The starting design was a 66-residue minibinder with four helices, modelled against a ribosomal protein S18 acetylase RimI-like enzyme from Streptomycetaceae. All structures and effects on binding described here were computed, not measured.

Target: MEMRSRLEQANDNAAAFWLGQARVHGWEHIRSAGYTAVRCARDAADAHRVVITRPYGEAGELVAELTELFRTWGTVQLCLEDPYGGLDLARFGREASLQMAVMAREPEDASGLGISDRTAAGLTVDEVRDDEDLAAVERAVVEGFPVAARQPWVRGELLPPGLLTLPGYRAWLGRVDGRPAGGCMTYDDGETVGVYWVATLPEHRSQGIARAAVAEALAAHPGRVTTLVATLLGEPLYRRLGFTEQGVTRWWR

Starting binder: MSEERRRQLRELLRAYERLVEDNTPENYREVRRILDEMDDDTLEDLATIVQEGDFGTVKALEDMLR

The predicted pose of the binder on its target:
């Protein structure tokens, strides 16, 4: 019998995904029983990250703890994921997102996963195996996500080569007629596989890139539960790929 | 962009604006209903144009409609 819900597995995967980036970048981090926090030590362009991983008892006490952390760290930009809905950071000048689905895909839901005919449309998706392909995925993420604070793209600032040398990190590059067009990343924490950074360059939209990249990433992890957080507008795409809602999160910035 | 896609995006933008102004289950379901009627290419575009926690969505939709 599994001891963690799919929601808890998704939260834990996301926390671990950011901790790995903290190690590559040399960022300070905190691992608490109910959350993980990661500090962007020298560059406020990347939001400081907090992932709430377990239900909390006294929301007011947790808010006080977190706002003191933000003061100590000098936090300017924040991305705090609250999948339990009890935190209120508005009086501290933070803004909450709309509801976003925390989603999971069961292994037995592989039916309907497109075996995409990538070659028929000039579209290919390949796992990243070298620095040039990693830089191409990074560019697609920076420009297509977009990561507004990272404009213009500078190679290695978001996805340094050391990231893919850590266990569990993988990336996929989509190309149209041989040109980089989009991609995504996954993180395997030993329990689930999380999907992150799904992006398409603006000039390559409506060509099935994001769907193909995610489908290829899923096919590369057969028999695994996969997890992600979907924006309200992105949720239908992931439902069509076999993901189902496990909980609702709101992000604070 | 096709005329049908443009009409669907306008409907989505208005429903999304109502949801932002008044975050009720009814307004949330209306946005989901509109999205469920869209084709895969449109859904893919919507999934990839605003990724930073849904905070830029109104502007992104307005930009698509210009």
């Amino acid at each position: 019998m599994e001891m963690r819900s799919r929601l808890e597995q998704a939260n834990d995967n996301a926390a671990a995904f950011w901790l790995g980036q903290a190690r590559v970048h040399g960022w300070e981090h905190i691992r608490s029983a109910g959350y993980t926090a990661v500090r962007c030590a020298r560059d406020a362009a990347d939001a400081h990250r907090v992932v709430i991983t377990r239900p909390y008892g006294e929301a007011g006490e947790l808010v006080a703890e977190l706002t003191e952390l933000f003061r100590t760290w000098g936090t300017v930009q924040l991305c705090l994921e609250d999948p339990y809905g009890g935190l209120d950071l508005a009086r501290f000048g933070r803004e909450a997102s709309l509801q976003m689905a925390v989603m999971a895909r069961e292994p037995e839901d592989a039916s309907g996963l497109g075996i995409s005919d990538r070659t028929a449309a000039g579209l290919t998706v390949d796992e990243v195996r070298d620095d040039e392909d990693l830089a191409a995925v990074e560019r697609a993420v920076v420009e297509g996500f977009p990561v507004a604070a990272r404009q213009p793209w500078v190679r290695g600032e978001l996805l340094p080569p050391g990231l893919l040398t850590l266990p569990g990190y993988r990336a996929w590059l989509g190309r149209v007629d041989g040109r980089p067009a989009g991609g995504c990343m996954t993180y395997d924490d030993g329990e689930t596989v999380g999907v992150y950074w799904v992006a398409t360059l603006p000039e390559h939209r409506s060509q099935g890139i994001a769907r193909a990249a995610v489908a290829e990433a899923l096919a590369a992890h057969p028999g695994r539960v996969t997890t992600l957080v979907a924006t309200l507008l992105g949720e239908p795409l992931y439902r069509r790929l076999g993901f189902t809602e496990q909980g609702v999160t709101r992000w604070w910035r | 962009m096709s005329e049908e896609r443009r009409r669907q995006l306008r409907e989505l933008l208005r429903a999304y604006e109502r949801l932002v102004e008044d975050n009720t289950p009814e307004n949330y379901r209306e946005v989901r209903r509109i999205l469920d009627e869209m084709d895969d290419d449109t859904l893919e575009d919507l999934a990839t144009i605003v990724q930073e926690g849904d905070f830029g969505t109104v502007k992104a939709l307005e930009d698509m409609l210009r």

Residues numbered up to 66 below belong to the binder, and higher numbers to the target. The binder's first two helices set Tyr16, Leu19, Tyr28, Val31 and Leu35 against a hydrophobic patch formed by the target's Leu98, Leu232, Leu233 and Pro236. Its third helix ran from Arg240, past the stretch between Ser206 and Ala210, to Phe145.

## Round 1: L35M, D40L, E52M, F55E

With L35M, D40L, E52M and F55E, the design outperformed the start in silico and became the baseline. Met35 kept leucine's contacts with Leu233 and Pro236 and also reached Leu232. Leu40 traded a salt bridge to Arg240 for packing against Arg211 and Arg240. Met52 lay on Pro146 instead of Phe145, while Glu55 gave up phenylalanine's contacts. The new nonpolar packing may have outweighed these losses, though no substitution was tested alone.

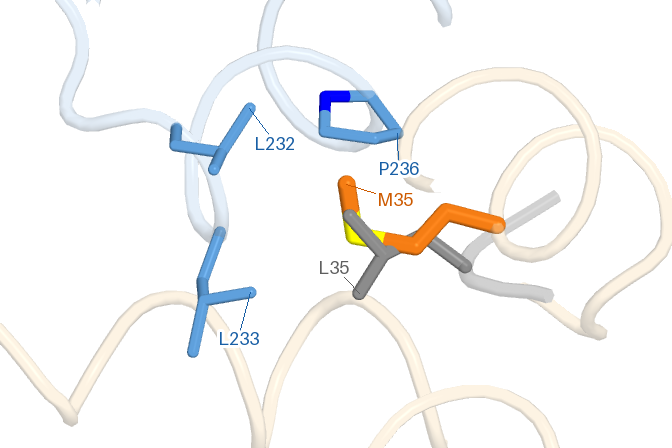
L35M beside Leu232, Leu233 and Pro236, with the old side chain gray, the new one orange and target residues blue. These views use one predicted model apiece and draw its polar contacts as dashes; the text counts only contacts that most of the models share.

## Round 2: E44D, T48I, V50G, D54E

Predicted affinity was higher again after E44D, T48I, V50G and D54E, and all four were carried forward. Glu44 had paired with Arg118; the shorter Asp44 paired with Arg211 and hydrogen-bonded to the backbone of Ala210 and Arg211. These sit near the start of a target helix, where exposed amide groups suit a carboxylate.

Ile48 lost threonine's contact with Arg205 but packed against Val198, Ala199, Thr200 and Ala210. Gly50 gave up valine's contact with Phe145, and Glu54 settled against Leu98.

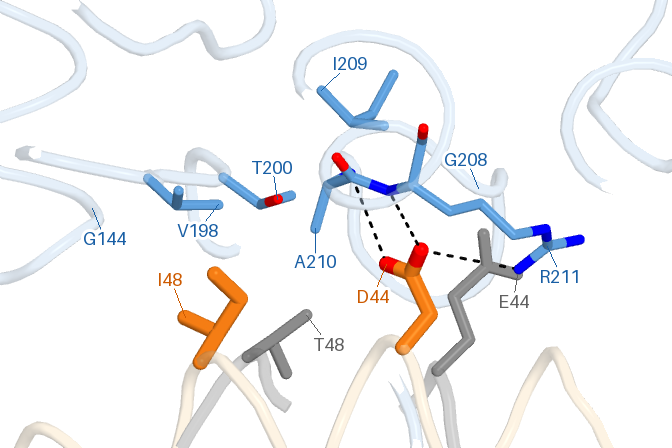
E44D and T48I with target residues including Val198, Thr200, Ala210 and Arg211.

## Round 3: Y28H, D36E, D41Q, L46F

The combination of Y28H, D36E, D41Q and L46F underperformed the baseline in silico. Gln41 bonded to the backbone of Ser206, but the salt bridges from both Asp41 and Asp44 to Arg211 disappeared, a plausible cost. His28 also lost tyrosine's contact with Gln99. Phe46 stayed on Leu233, and Glu36 made no lasting contact.

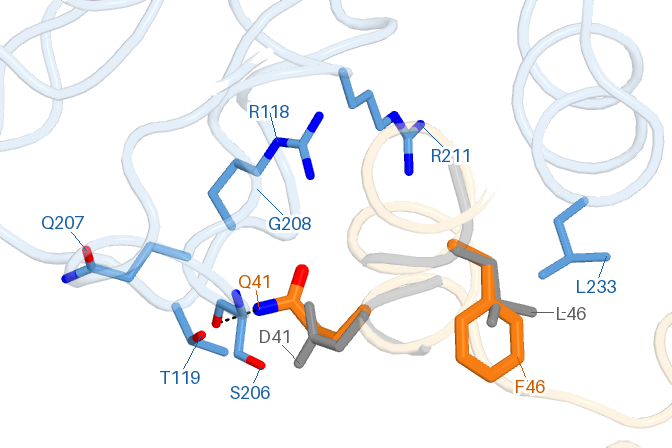
D41Q and L46F with the target's Ser206, Arg211 and Leu233.

## Round 4: Y16E, L40M, A47I, G50E

Y16E, L40M, A47I and G50E gave a much lower predicted affinity and were dropped. Tyr16 had covered Leu98 and Leu233, whereas glutamate, a poor match for leucines, only grazed the patch. Met40 moved from Ile115 and Arg118 toward Leu237 and Arg240, Ile47 added contacts, and Glu50 hardly reached Phe145. Losing the aromatic ring may have mattered, as may the loss of Asp44's salt bridge.

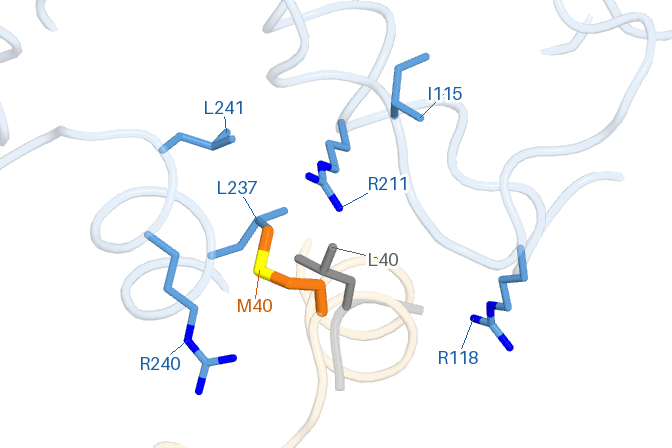
L40M among the target's Ile115, Arg118, Arg211, Leu237 and Arg240.

## Round 5: L19F, L40Y, D41N, L46S

A variant carrying L19F, L40Y, D41N and L46S underperformed by a wide margin in silico. The binder shifted on the target: Tyr40 and Asn41 ended up at Pro236, away from Arg211, and Phe19 lay on Gln99 and Leu232 instead of Leu98. Small, polar Ser46 lost leucine's hold on Leu233. With so much rearranged, no single cause could be picked out.

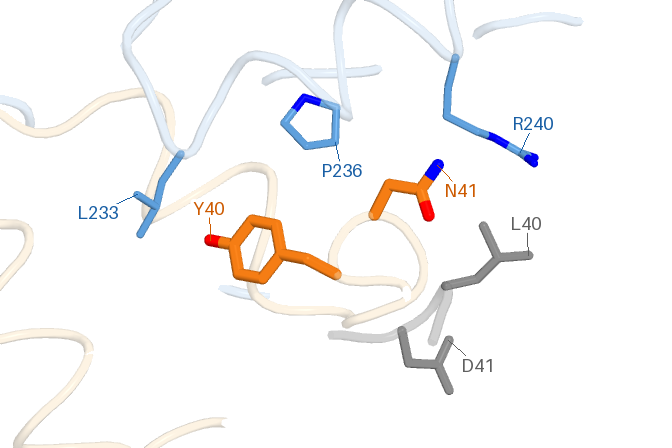
L40Y and D41N near Leu233, Pro236 and Arg240, with the old binder laid onto the new pose.

## Round 6: R32I, G50L

Pairing R32I with G50L lowered predicted affinity. Arg32, on the second helix, had formed salt bridges with Glu235 and Glu245, which isoleucine replaced with a nonpolar contact on Pro236. Leu50 reached Phe145, but Tyr16 left Leu233 and Leu19 left Leu98. The lost charge, the added bulk at position 50 or both could have been responsible.

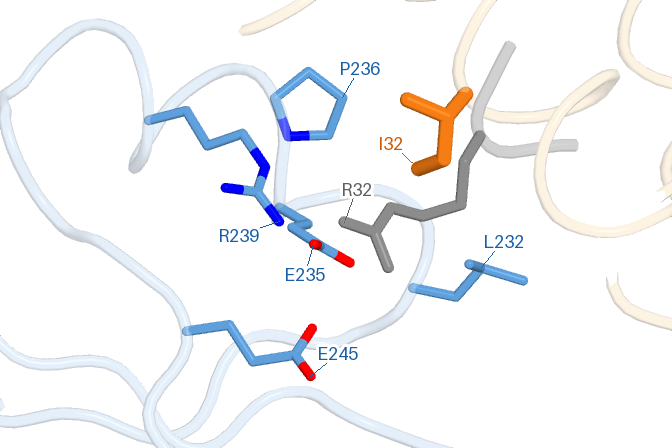
R32I with the target's Leu232, Glu235, Pro236, Arg239 and Glu245.

## Round 7: L12V, V31Y, G50T, Q51H

Next came L12V, V31Y, G50T and Q51H, which underperformed in silico. Gln51's amide had hydrogen-bonded to the backbone of both Phe145 and Val198, while histidine made neither bond and rested on Trp251. Thr50 met Phe145 and Tyr31 gained a bond to the Leu232 backbone, apparently without compensating. Position 12 remained at the fringe.

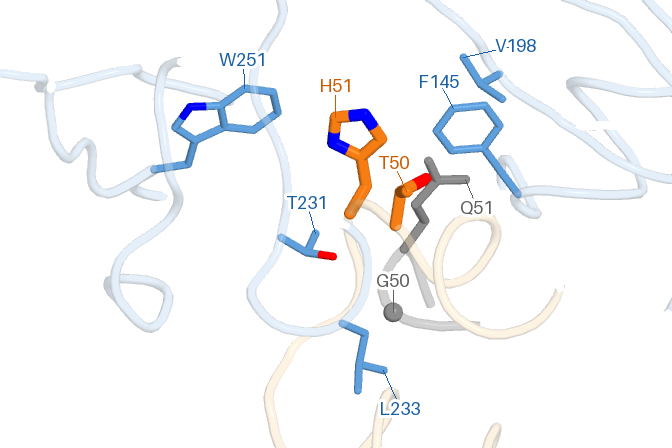
Q51H and G50T near the target's Phe145, Val198 and Trp251.

## Round 8: N23P, E37P

Two loop substitutions, N23P and E37P, outperformed the baseline in silico and were kept. Pro23 lost asparagine's hydrogen bond to Gln99, although Tyr28 gained one to that residue's backbone. Position 37 had no stable contact before or after. The contacts did not clearly explain the gain; proline may have helped by stiffening the loops.

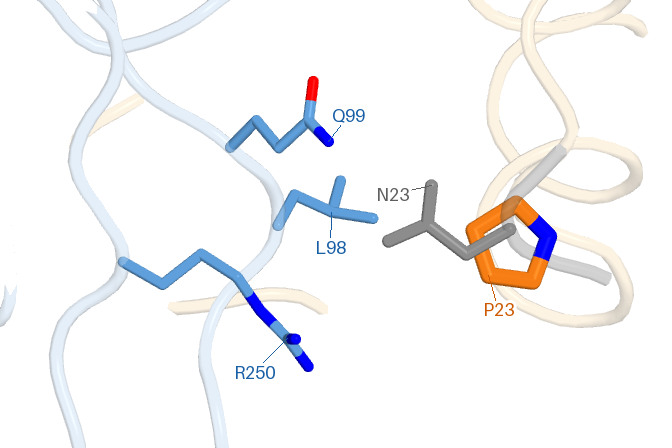
N23P beside the target's Leu98, Gln99 and Arg250.

## Round 9: P23F, Y28S, D44V, Q51G

Predicted affinity was far lower with P23F, Y28S, D44V and Q51G. Val44 still lay against Ala210 and Arg211 but could not reproduce aspartate's hydrogen bonds or salt bridge. Gly51 lost glutamine's bonds to the target backbone, and Ser28 only brushed Leu232. Phe23's new packing on Leu98 and Gln99 seemed a poor trade for those anchors.

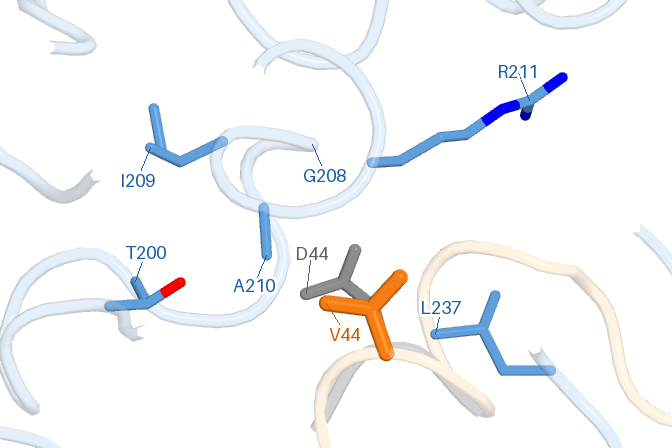
D44V with the target's Gly208, Ala210, Arg211 and Leu237.

## Round 10: Y16W, A47L

Y16W and A47L left predicted affinity about the same, so the baseline stood. Trp16 covered the same leucines as tyrosine. Leu47 reached beyond Leu237 to Val198, Gly234 and Tyr238, but the binder's neighboring Leu46 and Ile48 lost contacts, perhaps cancelling any benefit.

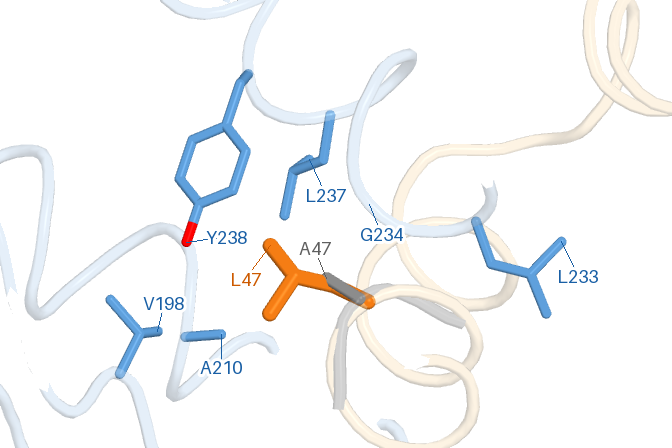
A47L among the target's Val198, Gly234, Leu237 and Tyr238.

## Round 11: L40D, A47S, G50Y, E54W

The design with L40D, A47S, G50Y and E54W underperformed in silico. Asp40 recovered the original salt bridge to Arg240, but leucine's packing was gone, as was Asp44's salt bridge to Arg211. Ser47 stayed on Leu237. Neither new aromatic ring found much to lie against, and Trp54 lost glutamate's hydrogen bond to the Leu98 backbone, so the extra bulk appeared to buy little.

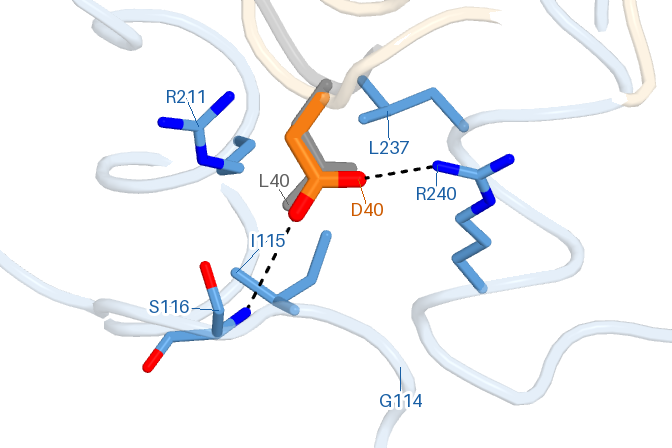
L40D near the target's Ile115, Arg211 and Arg240.

## Round 12: Y28R, E54D

With Y28R and E54D, the design roughly matched the baseline in silico and was not adopted. Arg28 kept only Leu232 among tyrosine's partners, and Asp54 touched Leu98 without bonding to its backbone. The lost contacts may have been dispensable, or offset by Arg32's regained salt bridge to Glu245.

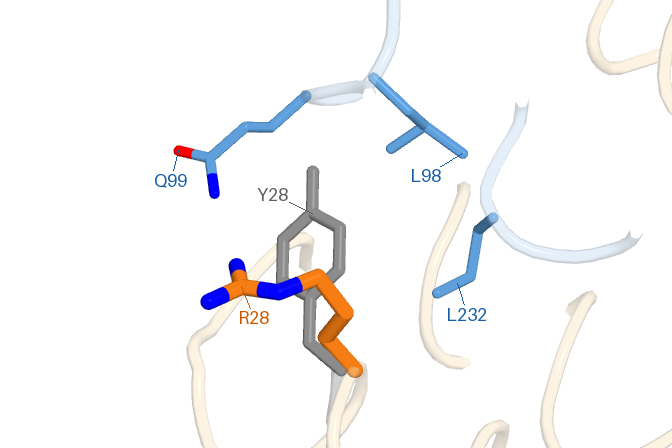
Y28R beside the target's Leu98, Gln99 and Leu232.

## Round 13: V20I, M35K, A47S, Q51E

Together, V20I, M35K, A47S and Q51E lowered predicted affinity sharply. Lys35 brought a charge to the hydrophobic patch and lost Pro236. Glu51 stayed on Phe145 without glutamine's hydrogen bonds, probably because a carboxylate cannot donate to backbone carbonyls. Ser47 moved from Leu237 to Leu233, and Ile20 remained peripheral. Even the unchanged Asp44 lost its bonds to the target backbone.

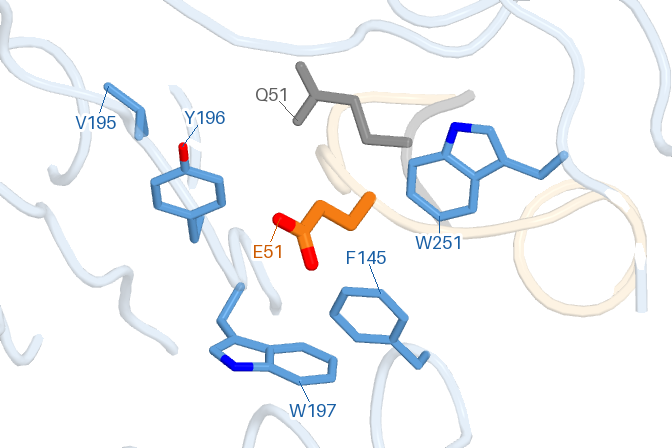
Q51E near Phe145, Trp197 and Trp251, with the old binder laid onto the new pose.

## Round 14: D44A, L46Q

The D44A and L46Q variant underperformed heavily in silico. Ala44 touched Leu237 in place of aspartate's whole network at Ala210 and Arg211, and polar Gln46 scarcely reached Leu233, where leucine had packed. The binder shifted, and Leu40 let go of Arg211. This suggested that one or both replaced residues had helped seat the third helix.

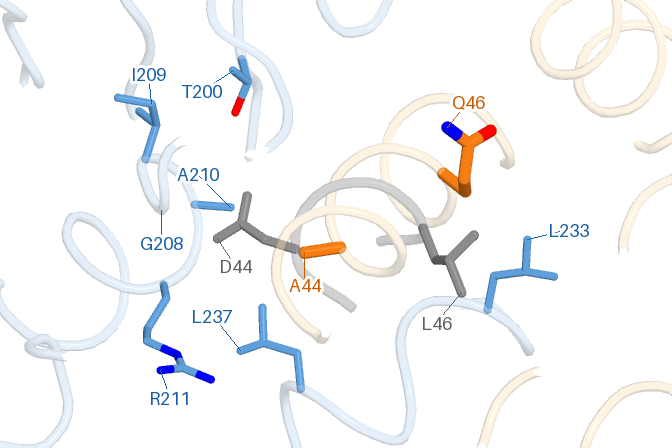
D44A and L46Q with the target's Ala210, Arg211, Leu233 and Leu237.

## Round 15: Y28R, G50A

Predicted affinity was essentially unchanged by Y28R and G50A, and neither was kept. Arg28 lost Leu98 but this time preserved tyrosine's contacts with Gln99 as well as Leu232. Ala50 packed against Thr231 and Leu233, which glycine had only skimmed, so there seemed to be room for a methyl group.

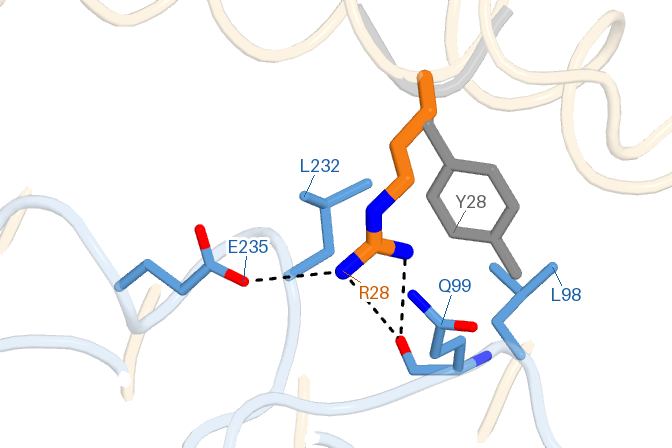
Y28R with the target's Leu98, Gln99, Leu232 and Glu235.

## The resulting design

The best design was the one from round 8, which also carried the substitutions of rounds 1 and 2. It far outperformed the start in silico, and its interface was predicted with confidence.

Final binder: MSEERRRQLRELLRAYERLVEDPTPENYREVRRIMDPMDLDTLDDLAIIGQMGEEGTVKALEDMLR

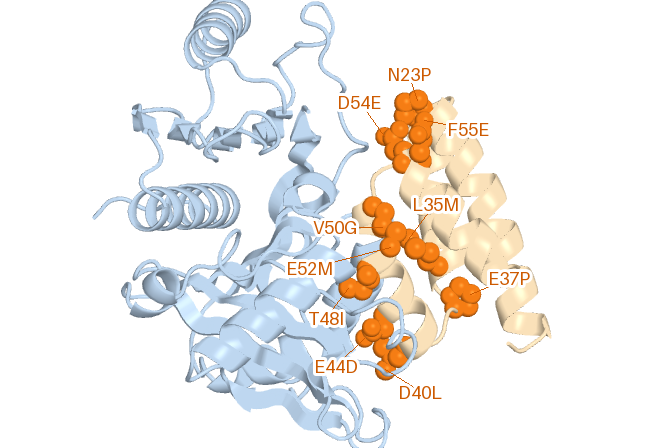
The final complex, with the target pale blue, the binder pale orange and side chains that differ from the start as orange spheres.

## What this target wants

Because substitutions always came in groups, preferences at single positions remain inferences. The predictions favored a third helix anchored by polar side chains: Asp44 at the backbone of the target's Ala210 and Arg211, Asp41 paired with Arg211, Asp45 bonded to Ser206, and Gln51 bridging Phe145 and Val198. Between these, they favored nonpolar residues such as Leu40, Leu43, Leu46 and Ile48.

Around the target's leucine patch, the better designs had an aromatic ring at binder position 16, methionine at 35, and Arg32 facing Glu235. Prolines in the loops at 23 and 37 helped as a pair. Position 28 tolerated arginine, 47 leucine and 50 alanine.

The predictions argued against removing the carboxylate at 41 or 44, replacing Gln51 or Arg32, and putting charged or strongly polar side chains at 16, 35 or 46. Anything larger than alanine in place of Gly50 also accompanied lower predicted affinity.